# PduH and a nanobody: matching side chains to a mixed surface

## The chemical problem

PduH, a propanediol utilization protein from Eubacteriales, is the target here, and the binder is a nanobody of 116 residues. All the structures and binding outcomes below are computed, and because they are a model's predictions, experiments could disagree with them. Residues are numbered sequentially along each chain shown, not by an antibody scheme.

Target sequence: MNASQIAMTKPTVHVLCSPDVPEKAFWQLLYGMEEEGIPCETWTKMEGDALSMAWEGAQASRLGVGVGMDGQDAVLHVSKFDFGQPLFRIPVRSAGQVRILGANAARLVKKLPLKPLEGR

Starting nanobody: EVQLVESGGGQVETGGSLRLSCQASGSDFSLYNFAWFRQRPGKEREFVATIFRSGGYKTYGSSVKGRFTISRDNAKSTVYLQMNSLKPEDTAVYYCYAEYGFRGSWGQGTQVTVSS

Folding the sequences together gives this model.
Amino acid sequence: MNASQIAMTKPTVHVLCSPDVPEKAFWQLLYGMEEEGIPCETWTKMEGDALSMAWEGAQASRLGVGVGMDGQDAVLHVSKFDFGQPLFRIPVRSAGQVRILGANAARLVKKLPLKPLEGR
Amino acid sequence: EVQLVESGGGQVETGGSLRLSCQASGSDFSLYNFAWFRQRPGKEREFVATIFRSGGYKTYGSSVKGRFTISRDNAKSTVYLQMNSLKPEDTAVYYCYAEYGFRGSWGQGTQVTVSS
Repeated sequence: MNASQIAMTKPTVHVLCSPDVPEKAFWQLLYGMEEEGIPCETWTKMEGDALSMAWEGAQASRLGVGVGMDGQDAVLHVSKFDFGQPLFRIPVRSAGQVRILGANAARLVKKLPLKPLEGR
Repeated sequence: EVQLVESGGGQVETGGSLRLSCQASGSDFSLYNFAWFRQRPGKEREFVATIFRSGGYKTYGSSVKGRFTISRDNAKSTVYLQMNSLKPEDTAVYYCYAEYGFRGSWGQGTQVTVSS
């Protein structure tokens, strides 16, 4: 396999959202990630909860990091973690915490110290 | 706004194959993630497959994984769904969906009928 085949696509953090995610939370997540300079790709998924979407996103991401959001929670997951034990789970309506979650997704990729989150 | 036109639907026997196409126009194709959804008789619209704008990431619904393949050709502004090993339960109207941010557009759908 040559290097140009490996470099044909740019890896991203995957963000999967249910349709009932508050638009403010969606943009706050992206702002947090953009502040840290890591690209993401987002998708609105009609089925699943925040945990399952974060898990799916992490498994499919070449960076091994995924975020899931539904109408209640925002979840940051890592491909190497057990399904039921995500790295962070916070209320989706906590917009400032959601921005920090986005920053932490990027910091995890960059192996930088993570910012504290208050939620569960 | 992006406009989507599906084609390639039709009748096929169990075990057969079909290839669906979704032609996009009216916007920059490369900005969009694309998906296929389907609506089986008496059921709600369900996810089939998605491909991100980067082209390297694809995900599939559990009932089609291993049988269906989504792909995109940016030069032709077209998304494809290769459907192999078709089953009667794959009978549905298949919809192309394009998304950028929280904004999405649907095609009109194309009928796929799998006979036993």

The site on PduH asks for several kinds of chemistry at once. Its centre is a strand running from E41 to K45, where the broad indole of W43 offers a hydrophobic surface while the backbone on either side offers hydrogen bonds. To one side lies an apolar patch that includes C17, V21 and F26. To the other are H14 and the helix residues E56 and A60, where polar and apolar groups sit close together.

The starting nanobody spans this surface with all three CDRs. In CDR1, N33 and A35 meet W43. In CDR2, T50 and F52 pack on W43, S54 hydrogen-bonds to E41, and Y57 lies over H14 and A60. In CDR3, Y97 and E99 reach the strand, and F102 sits among V21, E23 and F26.

## CDR1 and CDR3 over the W43 strand

The first design carries F34W. F34, in CDR1, makes only slight contact with W43 on the target. Predicted binding is reduced, so the starting nanobody remains the parent. The model gives no reliable placement for W34, so its contacts cannot be read. Tryptophan is larger than phenylalanine, and the added bulk may be hard to accommodate.

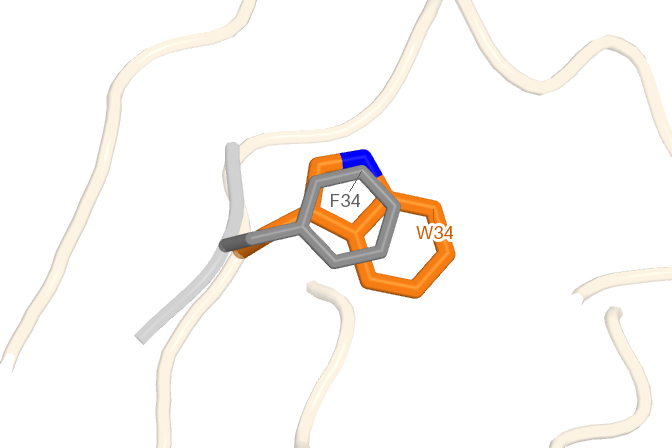
Close-up of F34W, with the old side chain in gray and the new one in orange; target residues would be blue, but none is close enough to be drawn. Only one of the repeated predictions is pictured each time, with dashes for its possible hydrogen bonds; the text counts only contacts that most of the models share.

The next design combines N33S + G101Y. In the parent, the N33 side chain hydrogen-bonds to the backbone of T42 and packs on W43, while G101, in CDR3, only grazes F26. The pair is predicted to be beneficial, and both mutations are carried forward. S33 keeps the packing on W43 but not the hydrogen bond, whereas Y101 now covers F26, W27 and L30. An aromatic ring on an apolar patch is a plausible source of the gain, although the two mutations are not separated.

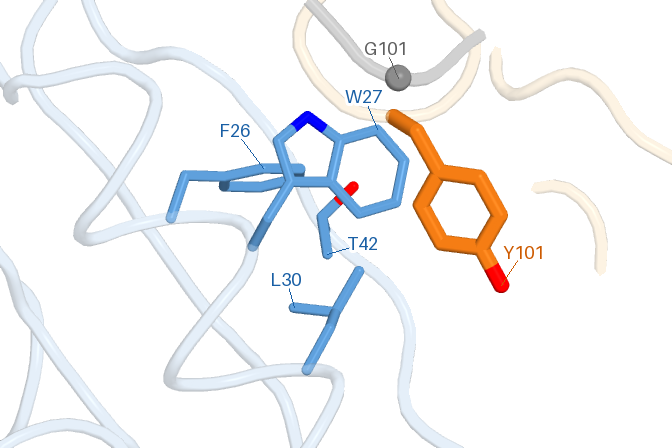
Close-up of G101Y, with F26, W27, L30 and T42 of the target.

A35L + E99Q follows. A35 packs on W43 from CDR1. E99, in CDR3, packs on W43 and T44, and its side chain hydrogen-bonds to both the side chain and the backbone of T44. This design is predicted to bind much more weakly, and the parent stands. Neither new residue is placed with confidence. The larger leucine and the loss of the glutamate's charge are both possible causes, and this pair cannot tell them apart.

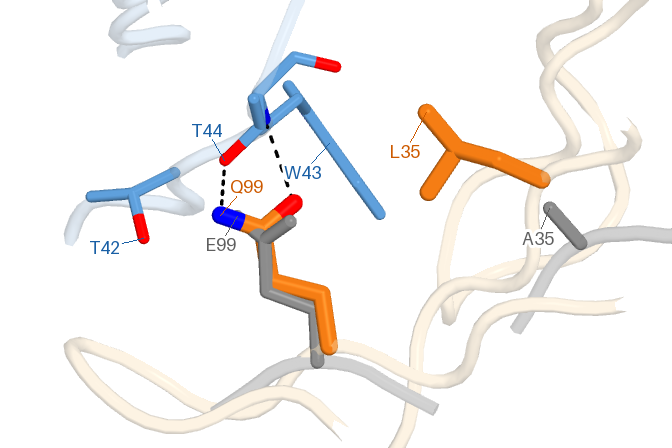
Close-up of E99Q and A35L, with T42, W43 and T44 of the target.

## CDR2 at E41 and CDR3 at the apolar patch

S54N changes a CDR2 residue that holds E41 twice, through its backbone and through its side chain. The mutation is predicted to be deleterious, and S54 stays. N54 keeps the backbone hydrogen bond but loses the one from the side chain, and the neighbouring R53 loses its hydrogen bond to the backbone of C40. The larger amide group probably fits less well here than the small hydroxyl.

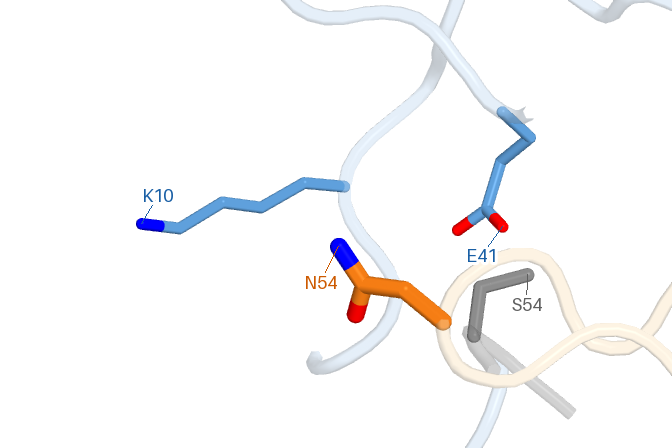
Close-up of S54N, with K10 and E41 of the target.

R53A + F102L changes one residue in CDR2 and one in CDR3. The R53 side chain hydrogen-bonds to the backbone of C40 and packs on E41; F102 packs on C17, V21 and F26. Predicted binding is improved, and the design becomes the new parent. A53 makes a backbone hydrogen bond to E41, and L102 still packs on C17 and F26 but no longer on V21. Since the side chains touch less of the target than before, the contacts do not explain the gain, nor can it be assigned to either mutation.

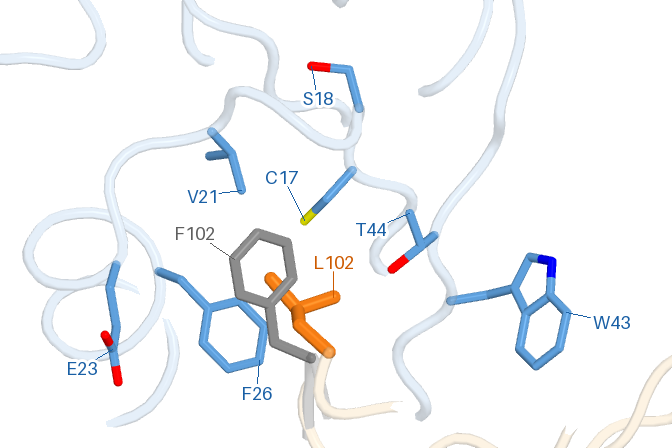
Close-up of F102L, with C17, S18, V21, E23, F26, W43 and T44 of the target.

Y100R stands alone. Y100 is in CDR3 beside the residues that meet the target, but has no steady contact of its own. With arginine in its place, the nanobody is predicted to bind more tightly, and R100 is kept. R100 has no steady contact either, so the interface offers no explanation.

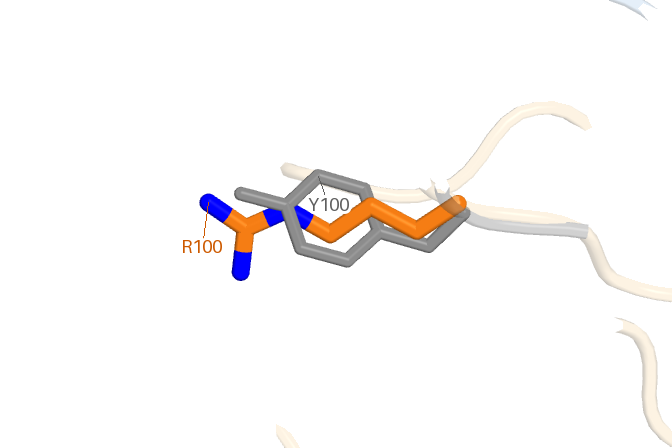
Close-up of Y100R, where no target residue is close enough to be drawn.

Four mutations come together in G55M + Y57F + E99D + Y101R. G55 brushes M1 and T9, Y57 packs on H14 and A60, E99 holds W43 and T44 as before, and Y101 covers F26, W27 and L30. The combination is predicted to be strongly deleterious and is dropped. None of the four new side chains is confidently placed. R101 would bring a positive charge to an apolar patch, which may contribute, but the design does not isolate any one change.

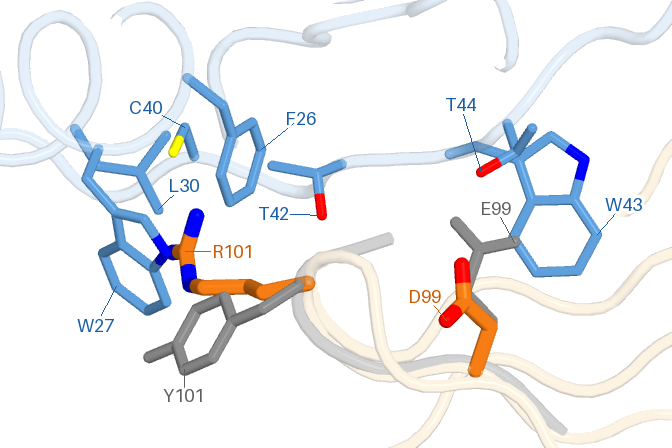
Close-up of Y101R and E99D, laid onto the earlier design's pose, with F26, W27, L30, C40, T42, W43 and T44 of the target.

## CDR2 across H14, W43 and A60

F52L replaces a CDR2 ring that packs on H14, E41 and W43. Predicted binding is greatly reduced, and F52 remains in the parent. Yet L52 packs on the same three target residues, and Y57 even gains a hydrogen bond to E56. The contacts therefore do not account for the size of the loss.

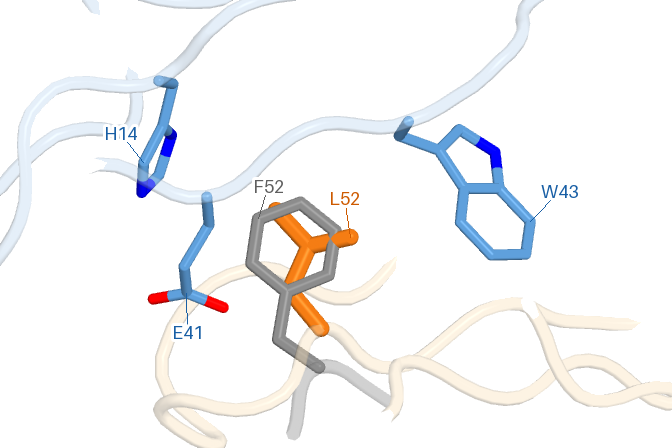
Close-up of F52L, with H14, E41 and W43 of the target.

The same mutation returns in company, as F34M + F52L + G56S + K58I. F34 barely meets W43, F52 packs as just described, G56 lightly touches M1 and T9, and K58 has no steady contact. This time predicted binding is improved, and all four mutations are carried forward. L52 keeps the contacts of F52, while M34 and I58 have no steady ones. S56 hydrogen-bonds through its side chain to H14 and to the backbone of A60. Nearby, the S33 side chain now hydrogen-bonds to the backbone of T42, the S54 backbone does so to T9, and Y57 trades H14 for L16. The new polar contacts may help, but the credit belongs to the group: L52 did not bring this result by itself.

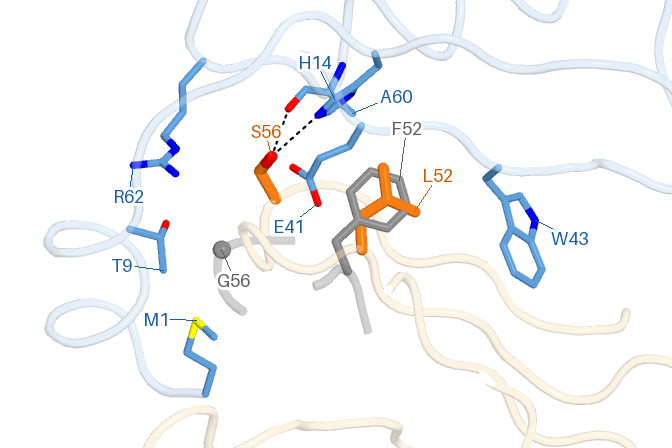
Close-up of F52L and G56S, with M1, T9, H14, E41, W43, A60 and R62 of the target.

L52F + Y57L restores the ring at position 52 and removes the one at 57. In the parent, L52 packs on H14, E41 and W43, and Y57 packs on L16, E56 and A60 while hydrogen-bonding to E56. The pair is predicted to bind more weakly, so L52 and Y57 stay. F52 touches the same residues as L52. L57 packs on H14, L16 and A60 but, having no hydroxyl, cannot make the bond to E56. Hydrogen bonds from S33 to T42 and from S56 to A60 also disappear. Lost polar contacts are a reasonable explanation, though the two mutations remain entangled.

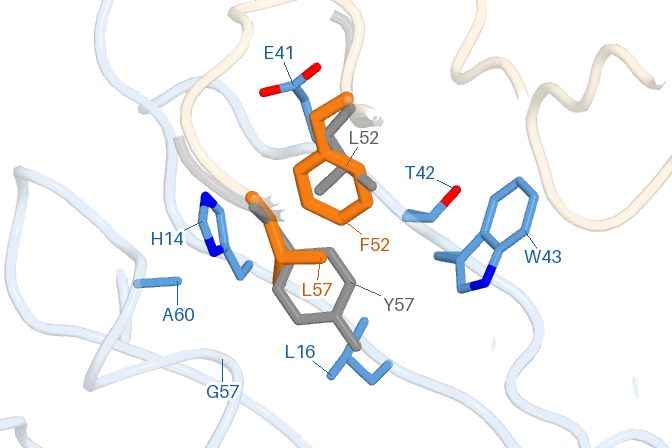
Close-up of Y57L and L52F, with H14, L16, E41, T42, W43, G57 and A60 of the target.

## The strand edge and the target's N-terminus

S33L + A53K alters two positions facing the strand. S33 hydrogen-bonds to the backbone of T42 and packs on W43; A53 makes a backbone hydrogen bond to E41. The design is predicted to bind far more weakly, and the parent is unchanged. Neither new side chain has a dependable position. Leucine cannot make the side-chain hydrogen bond that serine makes to T42, which may be part of the cost, but the effect of K53 is not known separately.

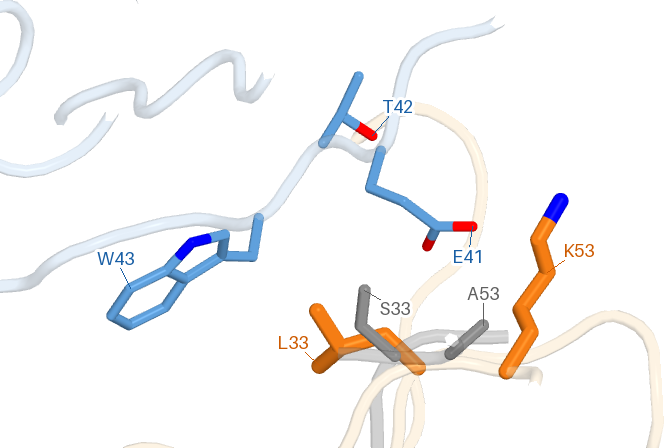
Close-up of S33L and A53K, with E41, T42 and W43 of the target.

G55W puts a large ring where a glycine only skims M1 and I6. Predicted binding is essentially unchanged, and G55 is retained. W55 packs on N2, Q5 and I6, and new hydrogen bonds link S54 and S56 to R62 and Y57 to K45. Against that, L52 no longer packs on H14, and S56 loses its bonds to H14 and A60. The gains and losses may roughly cancel.

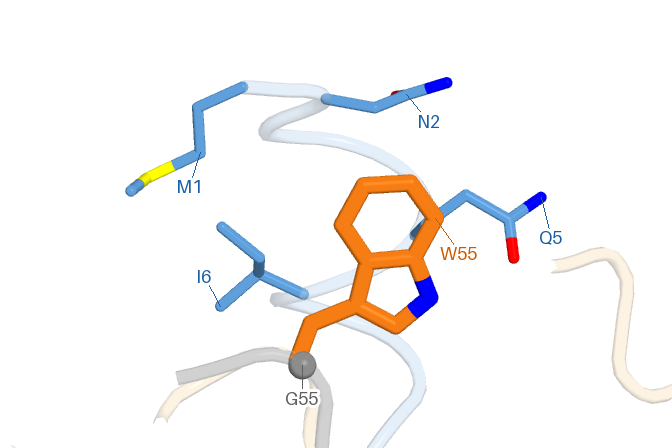
Close-up of G55W, with M1, N2, Q5 and I6 of the target.

T50D + Y57R introduces two charges into CDR2. T50 packs on W43, and Y57 keeps its place against L16, E56 and A60, with a hydrogen bond to E56. Predicted binding falls sharply, and neither mutation is kept. D50 still packs on W43 and adds a hydrogen bond to it. R57 packs on H14 and A60 and forms a salt bridge with E56, but it also lies near K45, which has the same charge. That repulsion may offset some of the attraction, while hydrogen bonds from S33, S54 and S56 to T42, T9 and A60 are lost. The two mutations cannot be judged separately.

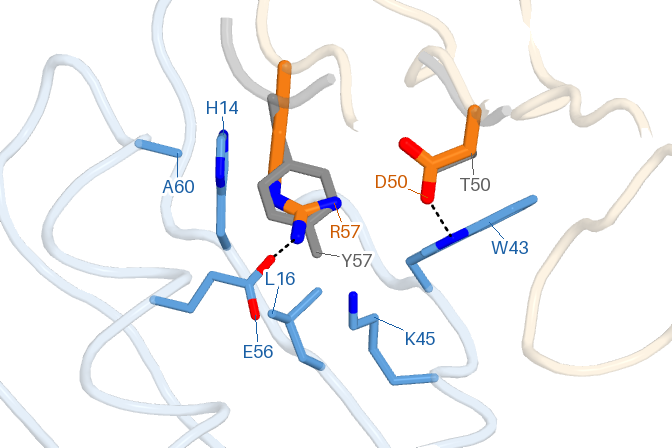
Close-up of Y57R and T50D, with H14, L16, W43, K45, E56 and A60 of the target.

G55F tests another ring at the glycine that touches M1 and I6 only lightly. It is predicted to be neutral, and the parent keeps G55. F55 packs on Q5, I6 and T9, and Y57 gains a hydrogen bond to K45. Why these additions bring no predicted benefit is not evident from the contacts.

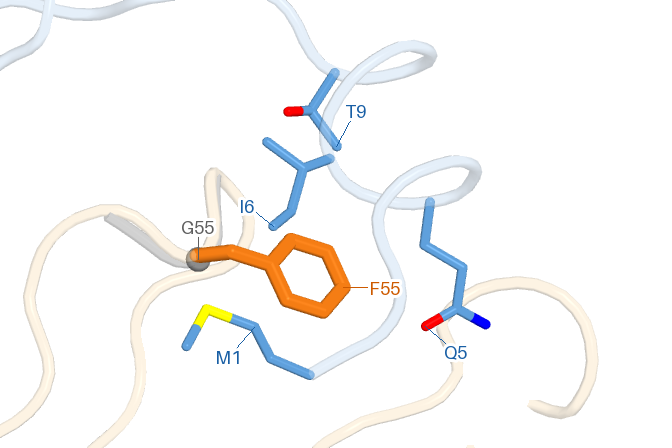
Close-up of G55F, with M1, Q5, I6 and T9 of the target.

## CDR1, CDR2 and CDR3 around the core contacts

S33N + A53R brings back two residues of the starting nanobody. In the parent, S33 bonds to the backbone of T42 and packs on W43, and the A53 backbone bonds to E41. The pair is predicted to be strongly deleterious, so S33 and A53 remain. N33 makes the same two contacts as S33, but R53 hardly meets E41, and hydrogen bonds from S54 to T9 and from S56 to H14 are gone. The bulk of arginine may disturb this part of CDR2, although the pairing leaves that unproven.

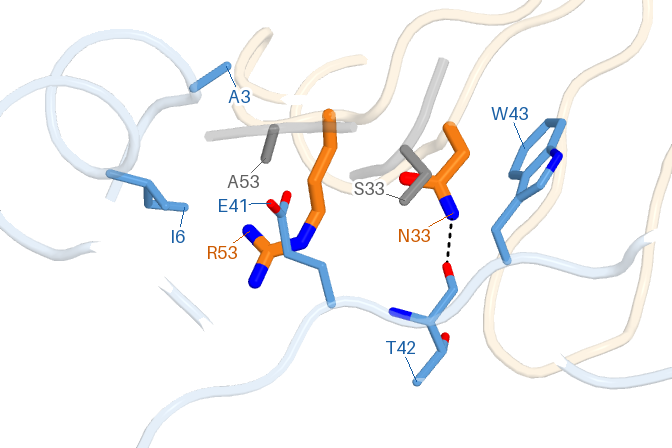
Close-up of S33N and A53R, with A3, I6, E41, T42 and W43 of the target.

Y57V tests position 57 alone, removing a side chain that packs on L16, E56 and A60 and hydrogen-bonds to E56. Predicted binding is greatly reduced, and Y57 stays. V57 only just reaches A60; L52 loses its packing on W43, and S56 loses both of its hydrogen bonds. Valine is probably too small, and it has no hydroxyl to bond with E56.

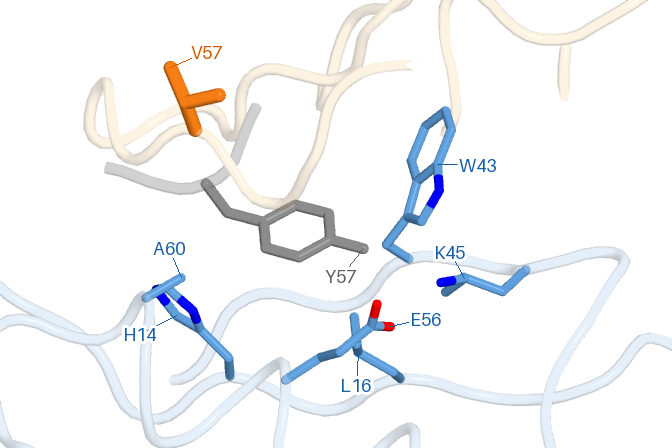
Close-up of Y57V, with H14, L16, W43, K45, E56 and A60 of the target.

S54F replaces the small residue whose backbone hydrogen-bonds to T9 and E41 and whose side chain also bonds to E41. It is predicted to bind much more weakly, and S54 is kept. F54 packs on K10, T12 and E41 and retains the backbone bond to E41, but the bonds to T9 and from the side chain to E41 vanish, as do those from S33 to T42 and S56 to H14. Added ring contact does not seem to repay the lost polar ones.

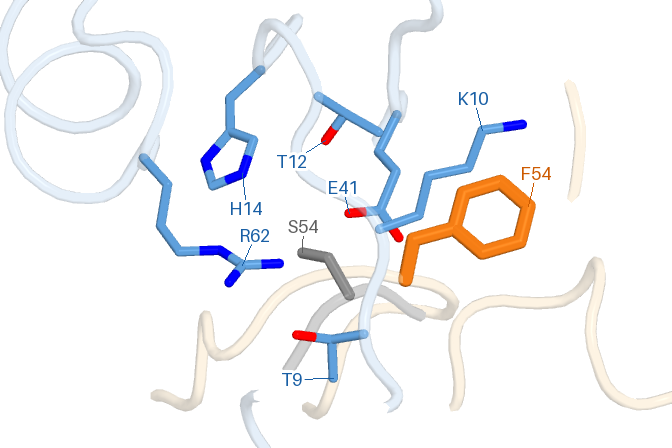
Close-up of S54F, with T9, K10, T12, H14, E41 and R62 of the target.

S56R + Y57T changes two neighbours. The S56 side chain bonds to H14 and to the backbone of A60, and Y57 holds L16, E56 and A60. The pair is predicted to be highly deleterious, and the parent is unaltered. The model does not settle on a position for either residue. Threonine is much smaller than tyrosine and may fail to fill its place, but R56 could be equally at fault.

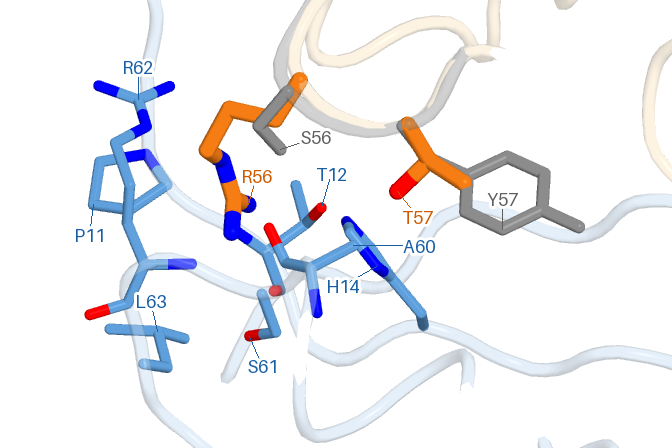
Close-up of S56R and Y57T, laid onto the earlier design's pose, with P11, T12, H14, A60, S61, R62 and L63 of the target.

E99A + Y101V trims two CDR3 residues. E99 packs on W43 and T44 and hydrogen-bonds twice to T44; Y101 packs on F26, W27 and L30. Predicted binding drops severely, and both original residues stay. Neither replacement is confidently placed. Alanine cannot form the side-chain hydrogen bonds and valine has no ring, so either loss could matter.

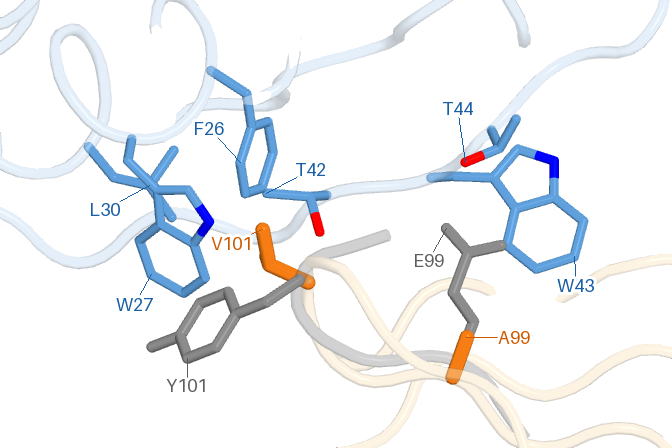
Close-up of Y101V and E99A, laid onto the earlier design's pose, with F26, W27, L30, T42, W43 and T44 of the target.

## The complete interface

The best design is therefore the one that gained F34M + F52L + G56S + K58I, on top of N33S, G101Y, R53A, F102L and Y100R. It is predicted to bind far more tightly than the starting nanobody.

Final nanobody: EVQLVESGGGQVETGGSLRLSCQASGSDFSLYSMAWFRQRPGKEREFVATILASGSYITYGSSVKGRFTISRDNAKSTVYLQMNSLKPEDTAVYYCYAERYLRGSWGQGTQVTVSS

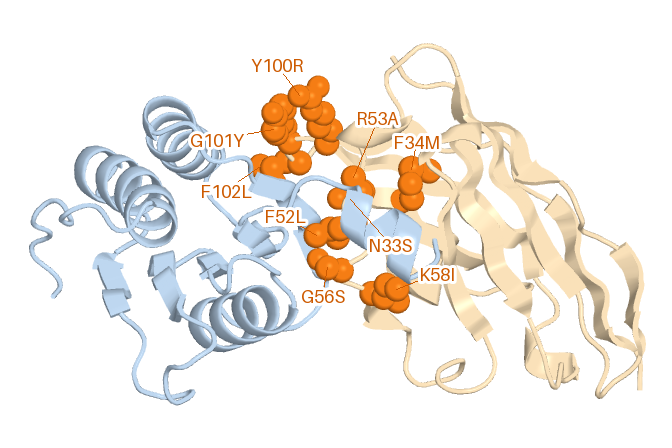
The whole final complex, with the target in pale blue, the binder in pale orange, and the side chains that differ from the start as orange spheres.

## What this target wants from a binder

The predictions favor a binder that treats W43 and its strand as the centre. Small residues suit CDR1 here: A35 packs on W43, and S33 adds a hydrogen bond to the backbone of T42. Asparagine can make the same contacts at 33, while leucine at either position appears only in pairs that fare badly. E99 is best kept for its bonds to T44, although its replacements were never tested alone.

In CDR2, the clearest evidence concerns Y57 and S54, where single mutations reduce predicted binding. Position 57 favors a tyrosine, which combines reach with a hydroxyl for E56; position 54 favors a small serine beside E41. S56 offers useful polar contacts to H14 and A60, and A53 avoids the bulk of arginine or lysine, but both lessons rest on combined mutations. Position 52 accepts leucine in the final setting, yet not in an earlier one, so its value depends on its surroundings. At 55, a large ring gains contacts without any predicted benefit.

In CDR3, the apolar patch of F26, W27 and L30 favors the aromatic Y101, and L102 suits the neighbouring surface around C17, V21 and F26, again with credit shared. R100 helps in the predictions for reasons the contacts do not show. The main things to avoid are bulk at position 54, loss of the tyrosine at 57, and, more tentatively, charge against the apolar patch. More contact alone is a poor guide: what the predictions favor is contact that leaves the surrounding hydrogen bonds in place.